# Designing a minibinder for an Rrf2 family transcriptional regulator

The target is an Rrf2 family transcriptional regulator from Enterobacteriaceae.

Target sequence: MMKDNSGSQRASVAVMVMIKFVKQYTGKPISLRQLSKETVSLSYLEQIFRYLRESSLVKATRGPGGGYIPTKENYSVGDIVRAMKCSGLYTQHVILAALDNISLTSLQEDTNYQLSAIE

Starting binder sequence: SSESEKAEKLYKQVKNLVDAFEEFLEAQGIEDEEFEEIEKEFEEGGLSKEELIKILFRLIMVMIKIIAQ

The two are predicted to dock like this:
Amino acid sequence: MMKDNSGSQRASVAVMVMIKFVKQYTGKPISLRQLSKETVSLSYLEQIFRYLRESSLVKATRGPGGGYIPTKENYSVGDIVRAMKCSGLYTQHVILAALDNISLTSLQEDTNYQLSAIE
Amino acid sequence: SSESEKAEKLYKQVKNLVDAFEEFLEAQGIEDEEFEEIEKEFEEGGLSKEELIKILFRLIMVMIKIIAQ
């Protein structure tokens, strides 16, 4: 079964979502409903976070006050892109290695670059 | 200042990505108009930290577009 091309959009959105996620994190779990207020729809976040959880980049917590917490102190763009399991994201080690050198922390310094640019 | 040092670090990060992606595209025989615009803007210089972050985002999006083909 051929994979669709939506994986590149998912990876792009996931990078921007994770920038917001790590910026909002204060030590308490963040619900996807809370995160959707500043990012994308809840259903799309559920898809993204399923991939992130399956790659162990985030951990789900259950119960009242539940949500997601990060599993690493620092993420690279490469971490996020690989987790999205994009069709055609093949062994372009040079480019993925380059993305591994970009920390989400470097991108957090100006939060005004917006997810609106995705449209 | 501390902000100047952060901007210089970001500049180097963007430069390394532009150079690496340029080499990749040349090796593959790929031309991408958006990357050429990004490269031109970056090479003109004089970019603020905010402008560098915007360029970095655009560059990341183009890189993802091409490697996910």

Nothing here is measured in an experiment: the structures and the effects on binding are all computational predictions.

## Trial 1: K6R and E50A

According to the prediction, K6R with E50A makes the binder little better or worse at holding the target. K6, in the binder's first helix, forms a salt bridge with target E109. Arginine keeps the positive charge but finds no steady partner. In the third helix, E50A removes a faint contact with target D110. Elsewhere, binder I53 and M61 gain packing against target E109 and V15, respectively, which may offset the loss. The template, meaning the best design so far and the basis of the next trial, remains the starting sequence.

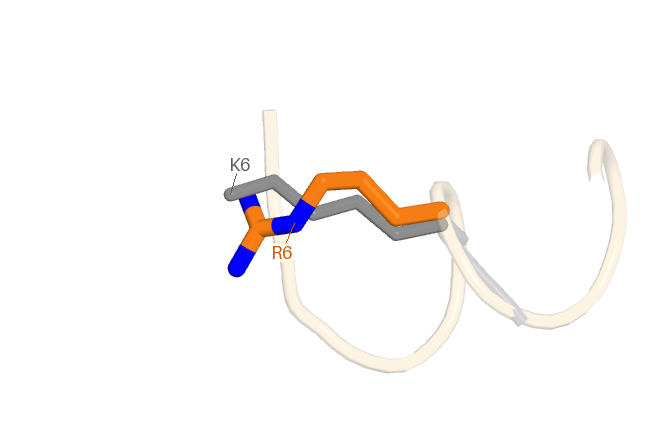
K6R, with the old binder laid onto the new pose, the old side chain gray and the new one orange; target residues, blue in close-ups, are too distant to appear here. Only one of the repeated predictions is pictured each time, with dashes for its possible hydrogen bonds; a bond that most other predictions lack is treated as absent in the text.

## Trial 2: F57M and M61Q

With F57M and M61Q applied, predicted binding is roughly maintained. In helix 3, the F57 ring lies against target M16, I19, L107 and Y113, whereas methionine reaches only I19 and L107. Binder M61 rests on target S12 and M16, but glutamine just grazes S12. Binder K49 also loses its salt bridge to target E109, while binder E50 and I53 settle against that residue, E50 despite its like charge. The contacts do not explain why this costs so little. Neither mutation is kept.

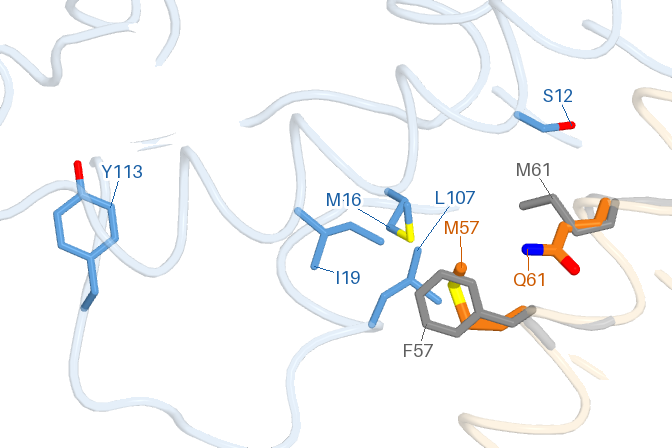
F57M and M61Q with target S12, M16, I19, L107 and Y113.

## Trial 3: E50P and I67L

Swap in E50P and I67L, and the design is predicted to bind far more strongly. Near the end of helix 3, I67 lies against target L89, Q92 and I95. Leucine instead meets target Y90, I95 and L96, and its backbone hydrogen-bonds to the backbone of Y90 and T91. Binder I53 and M61 also gain packing.

Position 50 stays marginal, trading a light touch on target D110 for one on E109, though removing a negative charge beside these acidic residues could help. The credit cannot be divided between the mutations, and both enter the template.

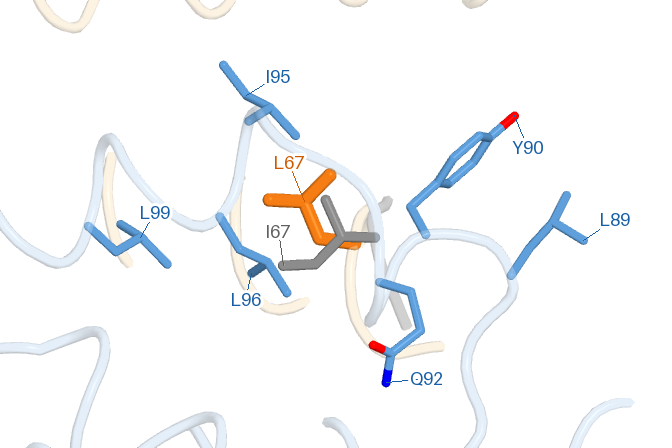
I67L with target L89, Y90, Q92, I95, L96 and L99.

## Trial 4: L17M and L56F

The prediction is that L17M with L56F makes the binder far worse at holding the target. In the template, L17 in helix 1 touches target A98 and I102, and L56 in helix 3 touches target I102 and L107. The variant cannot be placed reliably on the target, so its contacts are unknown. Both replacements are hydrophobic, which suggests a problem of shape where the two leucines converge. The template stands.

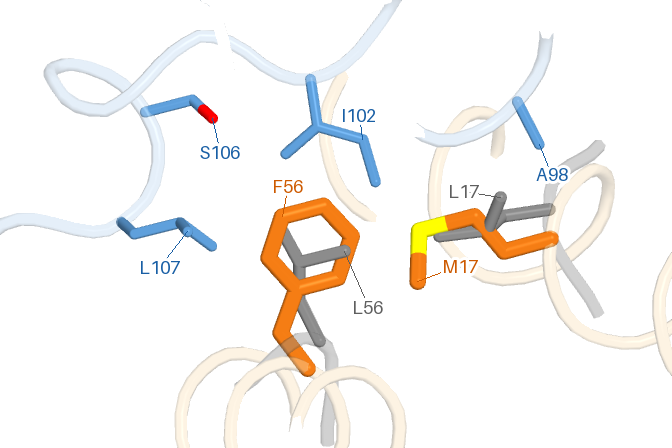
L17M and L56F with target A98, I102, S106 and L107.

## Trial 5: F21W and I66A

With F21W and I66A applied, computed binding is greatly reduced. F21 in helix 1 only brushes target I95, and the larger tryptophan packs against it. In helix 3, I66A exchanges a slight contact with target Y90 for one with I95. The binder shifts, however: its F24 leaves target Y90 and H93, and its Q28 also leaves Y90. Those losses may outweigh the local gain, and either mutation could cause the shift. Both are dropped.

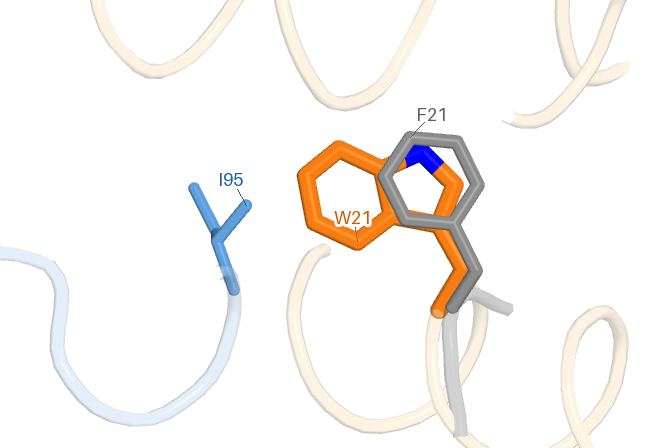
F21W beside target I95.

## Trial 6: Q13T and A68P

Swap in Q13T and A68P, and the binder ends up far weaker in the prediction. Q13 in helix 1 hydrogen-bonds to the backbone of target N101 and rests on I102, while A68 at the end of helix 3 fits against target S8 and C86. No trustworthy bound arrangement emerges for the variant. Threonine may be too short for that hydrogen bond, and proline may distort the helix end, but neither idea is tested alone. The template is unchanged.

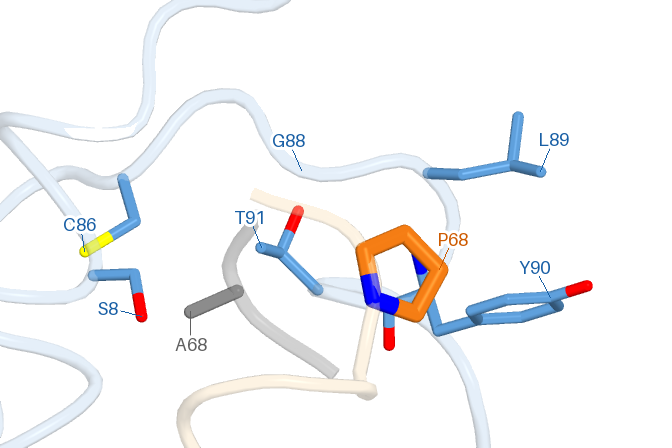
A68P, with the variant laid onto the earlier design's pose, near target S8, C86 and G88 to T91.

## Trial 7: A20V and L67T

According to the prediction, A20V with L67T makes the binder better at holding the target. A20 in helix 1 hardly reaches target I95. Valine's extra methyl groups meet target V94, I95 and A98, a natural match for this hydrophobic helix surface.

Binder T67 gives up leucine's contacts, lies against target G88 and Q92, and hydrogen-bonds to the backbone of L89. A small polar residue plausibly suits a loop with exposed backbone. The pose shifts too, bringing binder L10 onto target L107 and moving binder L17 from target I102 to L99, so the gain may be widely shared. Both mutations join the template.

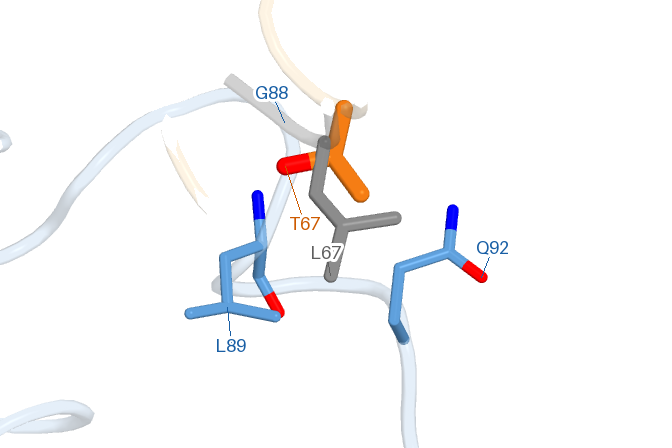
L67T, with the old binder laid onto the new pose, beside target G88, L89 and Q92.

## Trial 8: K54H and I64S

With K54H and I64S applied, binding is expected to stay about the same. Both sit in helix 3. Histidine contacts target A117 where lysine contacts Y113. Binder I64 covers target S8, C86 and L89, and the smaller, polar serine retains only S8. New packing of binder I60 against target A11 and S12, and a backbone hydrogen bond from binder F57 to S12, may compensate. Neither mutation is carried forward.

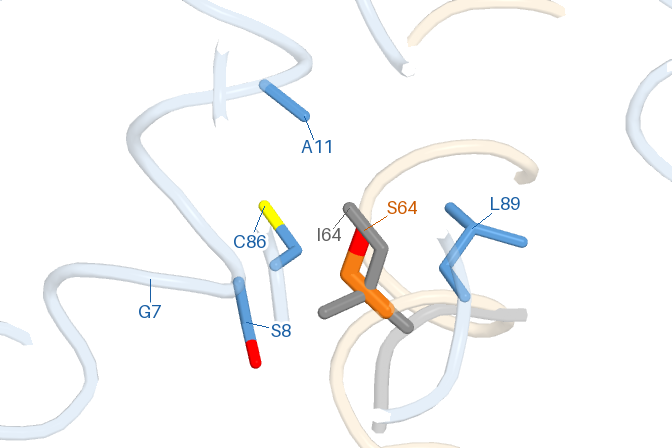
I64S with target G7, S8, A11, C86 and L89.

## Trial 9: L17F and M61P

Swap in L17F and M61P, and the design is predicted to bind much like the template. Phenylalanine keeps leucine's contact with target L99 and adds A98. Proline sits against target S8, where methionine now only skims S8 and S12. Farther along helix 3, binder T67 loses its packing on target G88 and its hydrogen bond to L89, perhaps because proline disturbs the helix. Gains and losses may cancel, and the template stays.

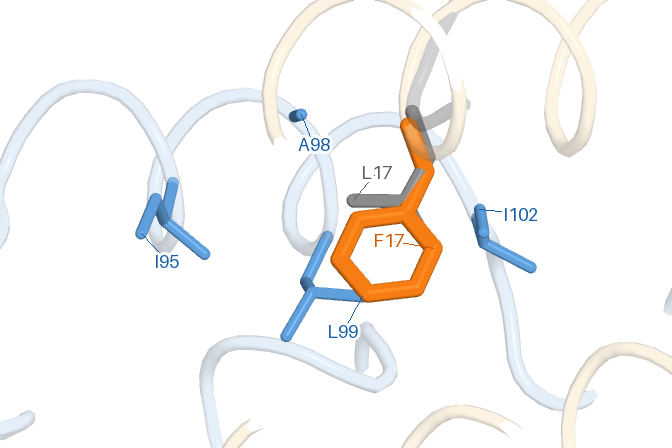
L17F with target I95, A98, L99 and I102.

## Trial 10: M61D and I64V

By the prediction, M61D with I64V improves the binder's hold on the target. Aspartate replaces methionine's glancing contacts with a hydrogen bond to target S12, whose hydroxyl is a good partner for a carboxylate. Valine, one carbon smaller than isoleucine, keeps target S8 and C86 but releases L89.

Binder M63 now meets target L89, and binder I60 settles onto target A11 and S12. Helix 3 may therefore seat more snugly, though the share of each mutation is unknown. Both become part of the template.

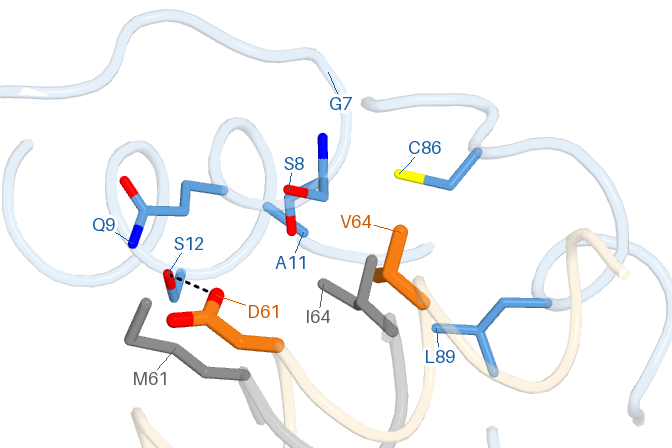
M61D and I64V with target G7, S8, Q9, A11, S12, C86 and L89.

## Trial 11: N16S and I53V

With N16S and I53V applied, modelled binding is essentially maintained. Binder N16 in helix 1 only grazes target A98 and N101, so little is lost when serine makes no lasting contact. At position 53 in helix 3, valine rests on target L107 as isoleucine does, suggesting that the extra carbon is dispensable. The template keeps N16 and I53.

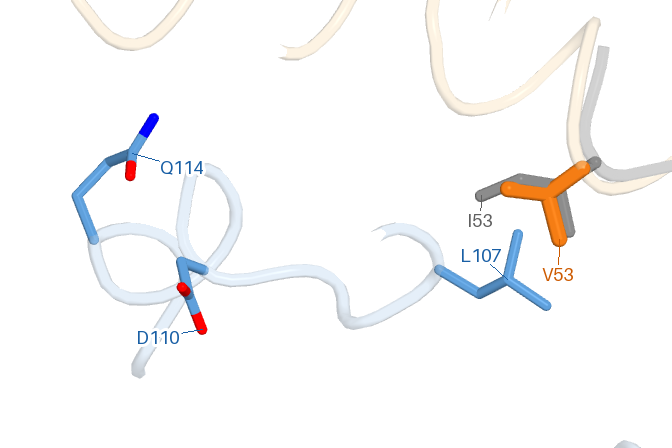
I53V with target L107, D110 and Q114.

## Trial 12: Q13K and D61E

Swap in Q13K and D61E, and predicted binding ends up close to the template's. Lysine preserves the hydrogen bond to the backbone of target N101 but loses the packing on I102. Glutamate preserves the hydrogen bond to target S12, and its longer chain lies against Q9 and S12. Each replacement can play the same hydrogen-bonding role, which probably explains the tie. Neither is adopted.

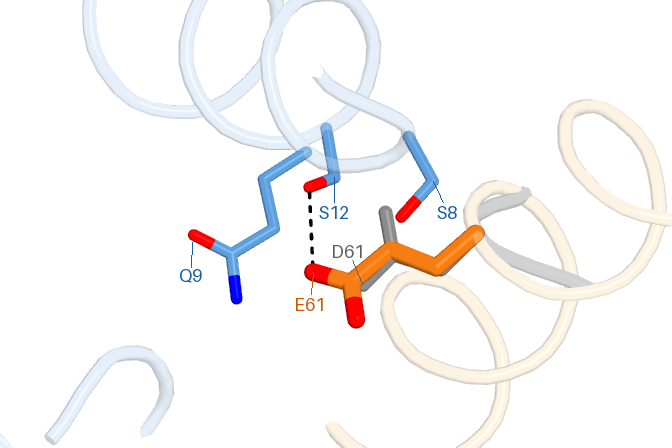
D61E with target S8, Q9 and S12.

## Trial 13: I53T and A68L

According to the prediction, I53T with A68L makes the binder worse at holding the target. Threonine keeps isoleucine's contact with target L107, and leucine packs against target S87, which alanine hardly reaches. Binder T67 even gains a backbone hydrogen bond with target G88. These contacts do not account for the decline. A hydroxyl beside a hydrophobic partner or extra bulk at the helix end might contribute. Both mutations are set aside.

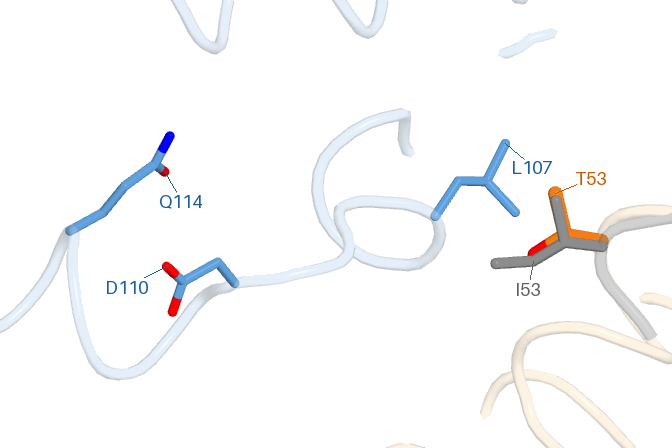
I53T with target L107, D110 and Q114.

## Trial 14: K49I and P50K

With K49I and P50K applied, computed binding is about level. At the start of helix 3, K49 hydrogen-bonds to the backbone of target S106. Isoleucine's side chain cannot do this and merely brushes target S106 and Q108. Binder P50 has no stable contact, and lysine there only just reaches target E109, without a salt bridge. Binder F57 gains packing on target I19. This end of the helix appears tolerant, and the template is retained.

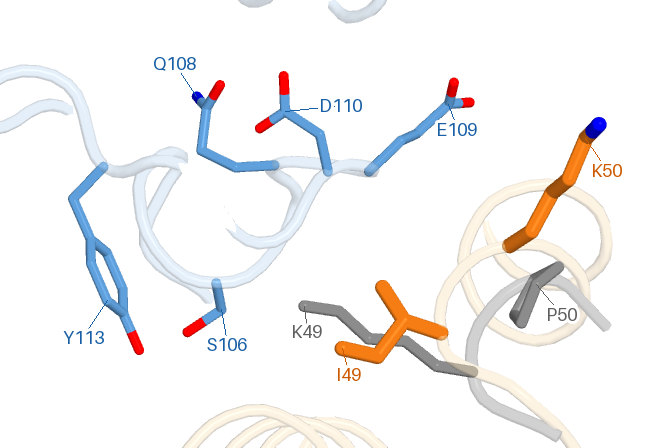
K49I and P50K with target S106, Q108, E109, D110 and Y113.

## Trial 15: K49I and I53T

Swap in K49I and I53T, and the design is expected to bind about as well as the template. I49 again loses the hydrogen bond to target S106, but now rests on L107 and Q108. Binder T53 keeps target L107 and adds both packing on Q108 and a hydrogen bond to its backbone. Threonine is thus acceptable in this pairing. That casts suspicion on A68L in trial 13, although T53 lacks this hydrogen bond there. The template does not change.

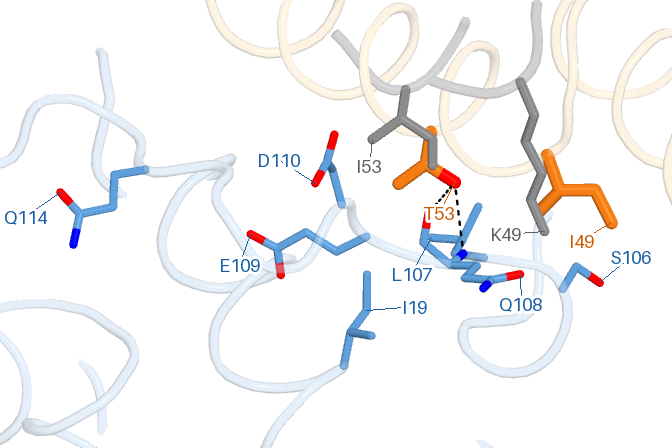
K49I and I53T with target I19, S106 to D110, and Q114.

## Trial 16: I53V and I60A

The prediction is that I53V with I60A leaves the binder far worse at holding the target. V53 still touches target L107 and is tolerated in trial 11, so I60A is the likelier cause. In the middle of helix 3, I60 fits against target A11, S12 and V81, while alanine makes only faint contact with S12 and Y90.

The pose shifts, separating binder F21 from target I95 and binder L56 from target I102, and breaking the hydrogen bond from binder D61 to target S12. Isoleucine's bulk plausibly holds the surrounding interface in position. Neither mutation is kept.

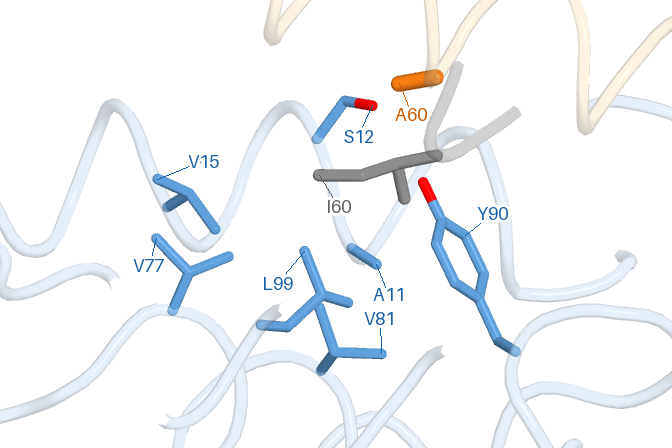
I60A with target A11, S12, V15, V77, V81, Y90 and L99.

## Trial 17: K49Q and D61W

With K49Q and D61W applied, predicted binding is broadly maintained. Glutamine takes over lysine's hydrogen bond to the backbone of target S106. Tryptophan gives up aspartate's bond to target S12, but spreads over N5, S8 and Q9 and makes a backbone hydrogen bond with S8. Binder I60 and M63 lose some packing. Position 61 apparently has room for a large ring, with no clear net benefit, so the template stands.

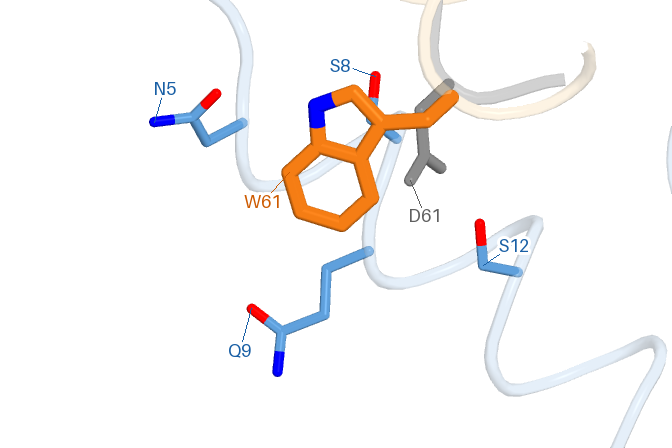
D61W with target N5, S8, Q9 and S12.

## Trial 18: Q13E and P50I

Swap in Q13E and P50I, and modelled binding ends up much like the template's. Glutamate still rests on target I102, but it lacks glutamine's amide donor and loses the hydrogen bond to the N101 backbone. That bond therefore seems dispensable in this template, which weakens it as an explanation for trials 6 and 12. Neither proline nor isoleucine at binder position 50 engages the target steadily. Both mutations are left out.

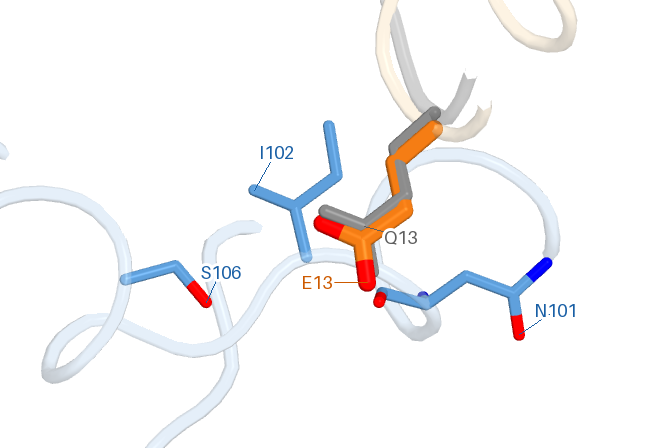
Q13E with target N101, I102 and S106.

## Trial 19: L10Q and A68V

According to the prediction, L10Q with A68V weakens the binder's hold on the target. L10 in helix 1 lies against target L107, and glutamine trades this hydrophobic contact for a hydrogen bond to the S106 backbone, which may not repay the loss. Binder position 68 remains marginal, grazing target G88 instead of S87. Binder K49 and I53 gain contact with target D110. Either mutation could be responsible, and neither is retained.

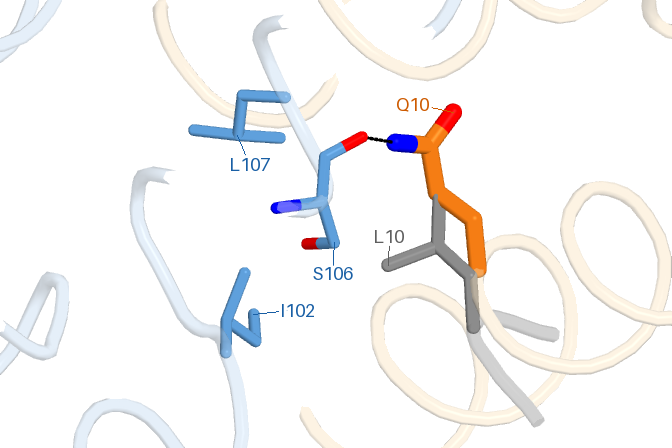
L10Q with target I102, S106 and L107.

## The best design

The best design is the template from trial 10. It carries A20V, E50P, M61D, I64V and I67T, the last reached by way of leucine. It is predicted to bind far better than the starting design, and its interface is modelled with confidence.

Final binder sequence: SSESEKAEKLYKQVKNLVDVFEEFLEAQGIEDEEFEEIEKEFEEGGLSKPELIKILFRLIDVMVKITAQ

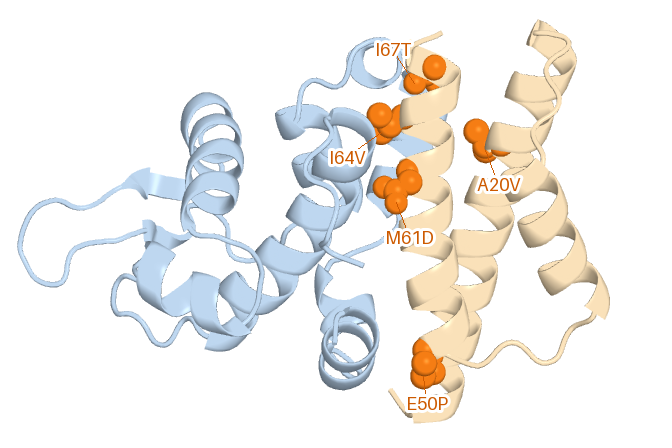
The whole final complex, with the target pale blue, the binder pale orange and the side chains that differ from the start as orange spheres.

## What this target wants from a binder

The predictions favor a largely hydrophobic face built from two helices. On binder helix 1, V20, F21 and F24 gather around target I95, L17 meets target L99, and L10 meets target L107. On helix 3, I53 and L56 also cover target L107, F57 lies against target V15 and M16, and M63 spans target L89, I95 and L99. Binder position 60 appears to need a substantial hydrophobic side chain, such as isoleucine, against target A11, S12 and V81.

Around this face, the favored design uses compact residues: D61 to hydrogen-bond with target S12, V64 against target S8 and C86, and T67 to bond with the backbone of target L89. Each arrives in a pair of mutations, so its individual worth is uncertain. Binder positions 49, 50 and 61 accept quite different side chains with little predicted change.

The predictions argue against shrinking binder I60 to alanine, and against the pairs L17M with L56F and F21W with I66A. They also favor keeping binder A68, since every variant that replaces it fares worse, though always alongside a second mutation. An added contact or hydrogen bond does not by itself mean stronger predicted binding, so judge each mutation by what happens across the whole interface.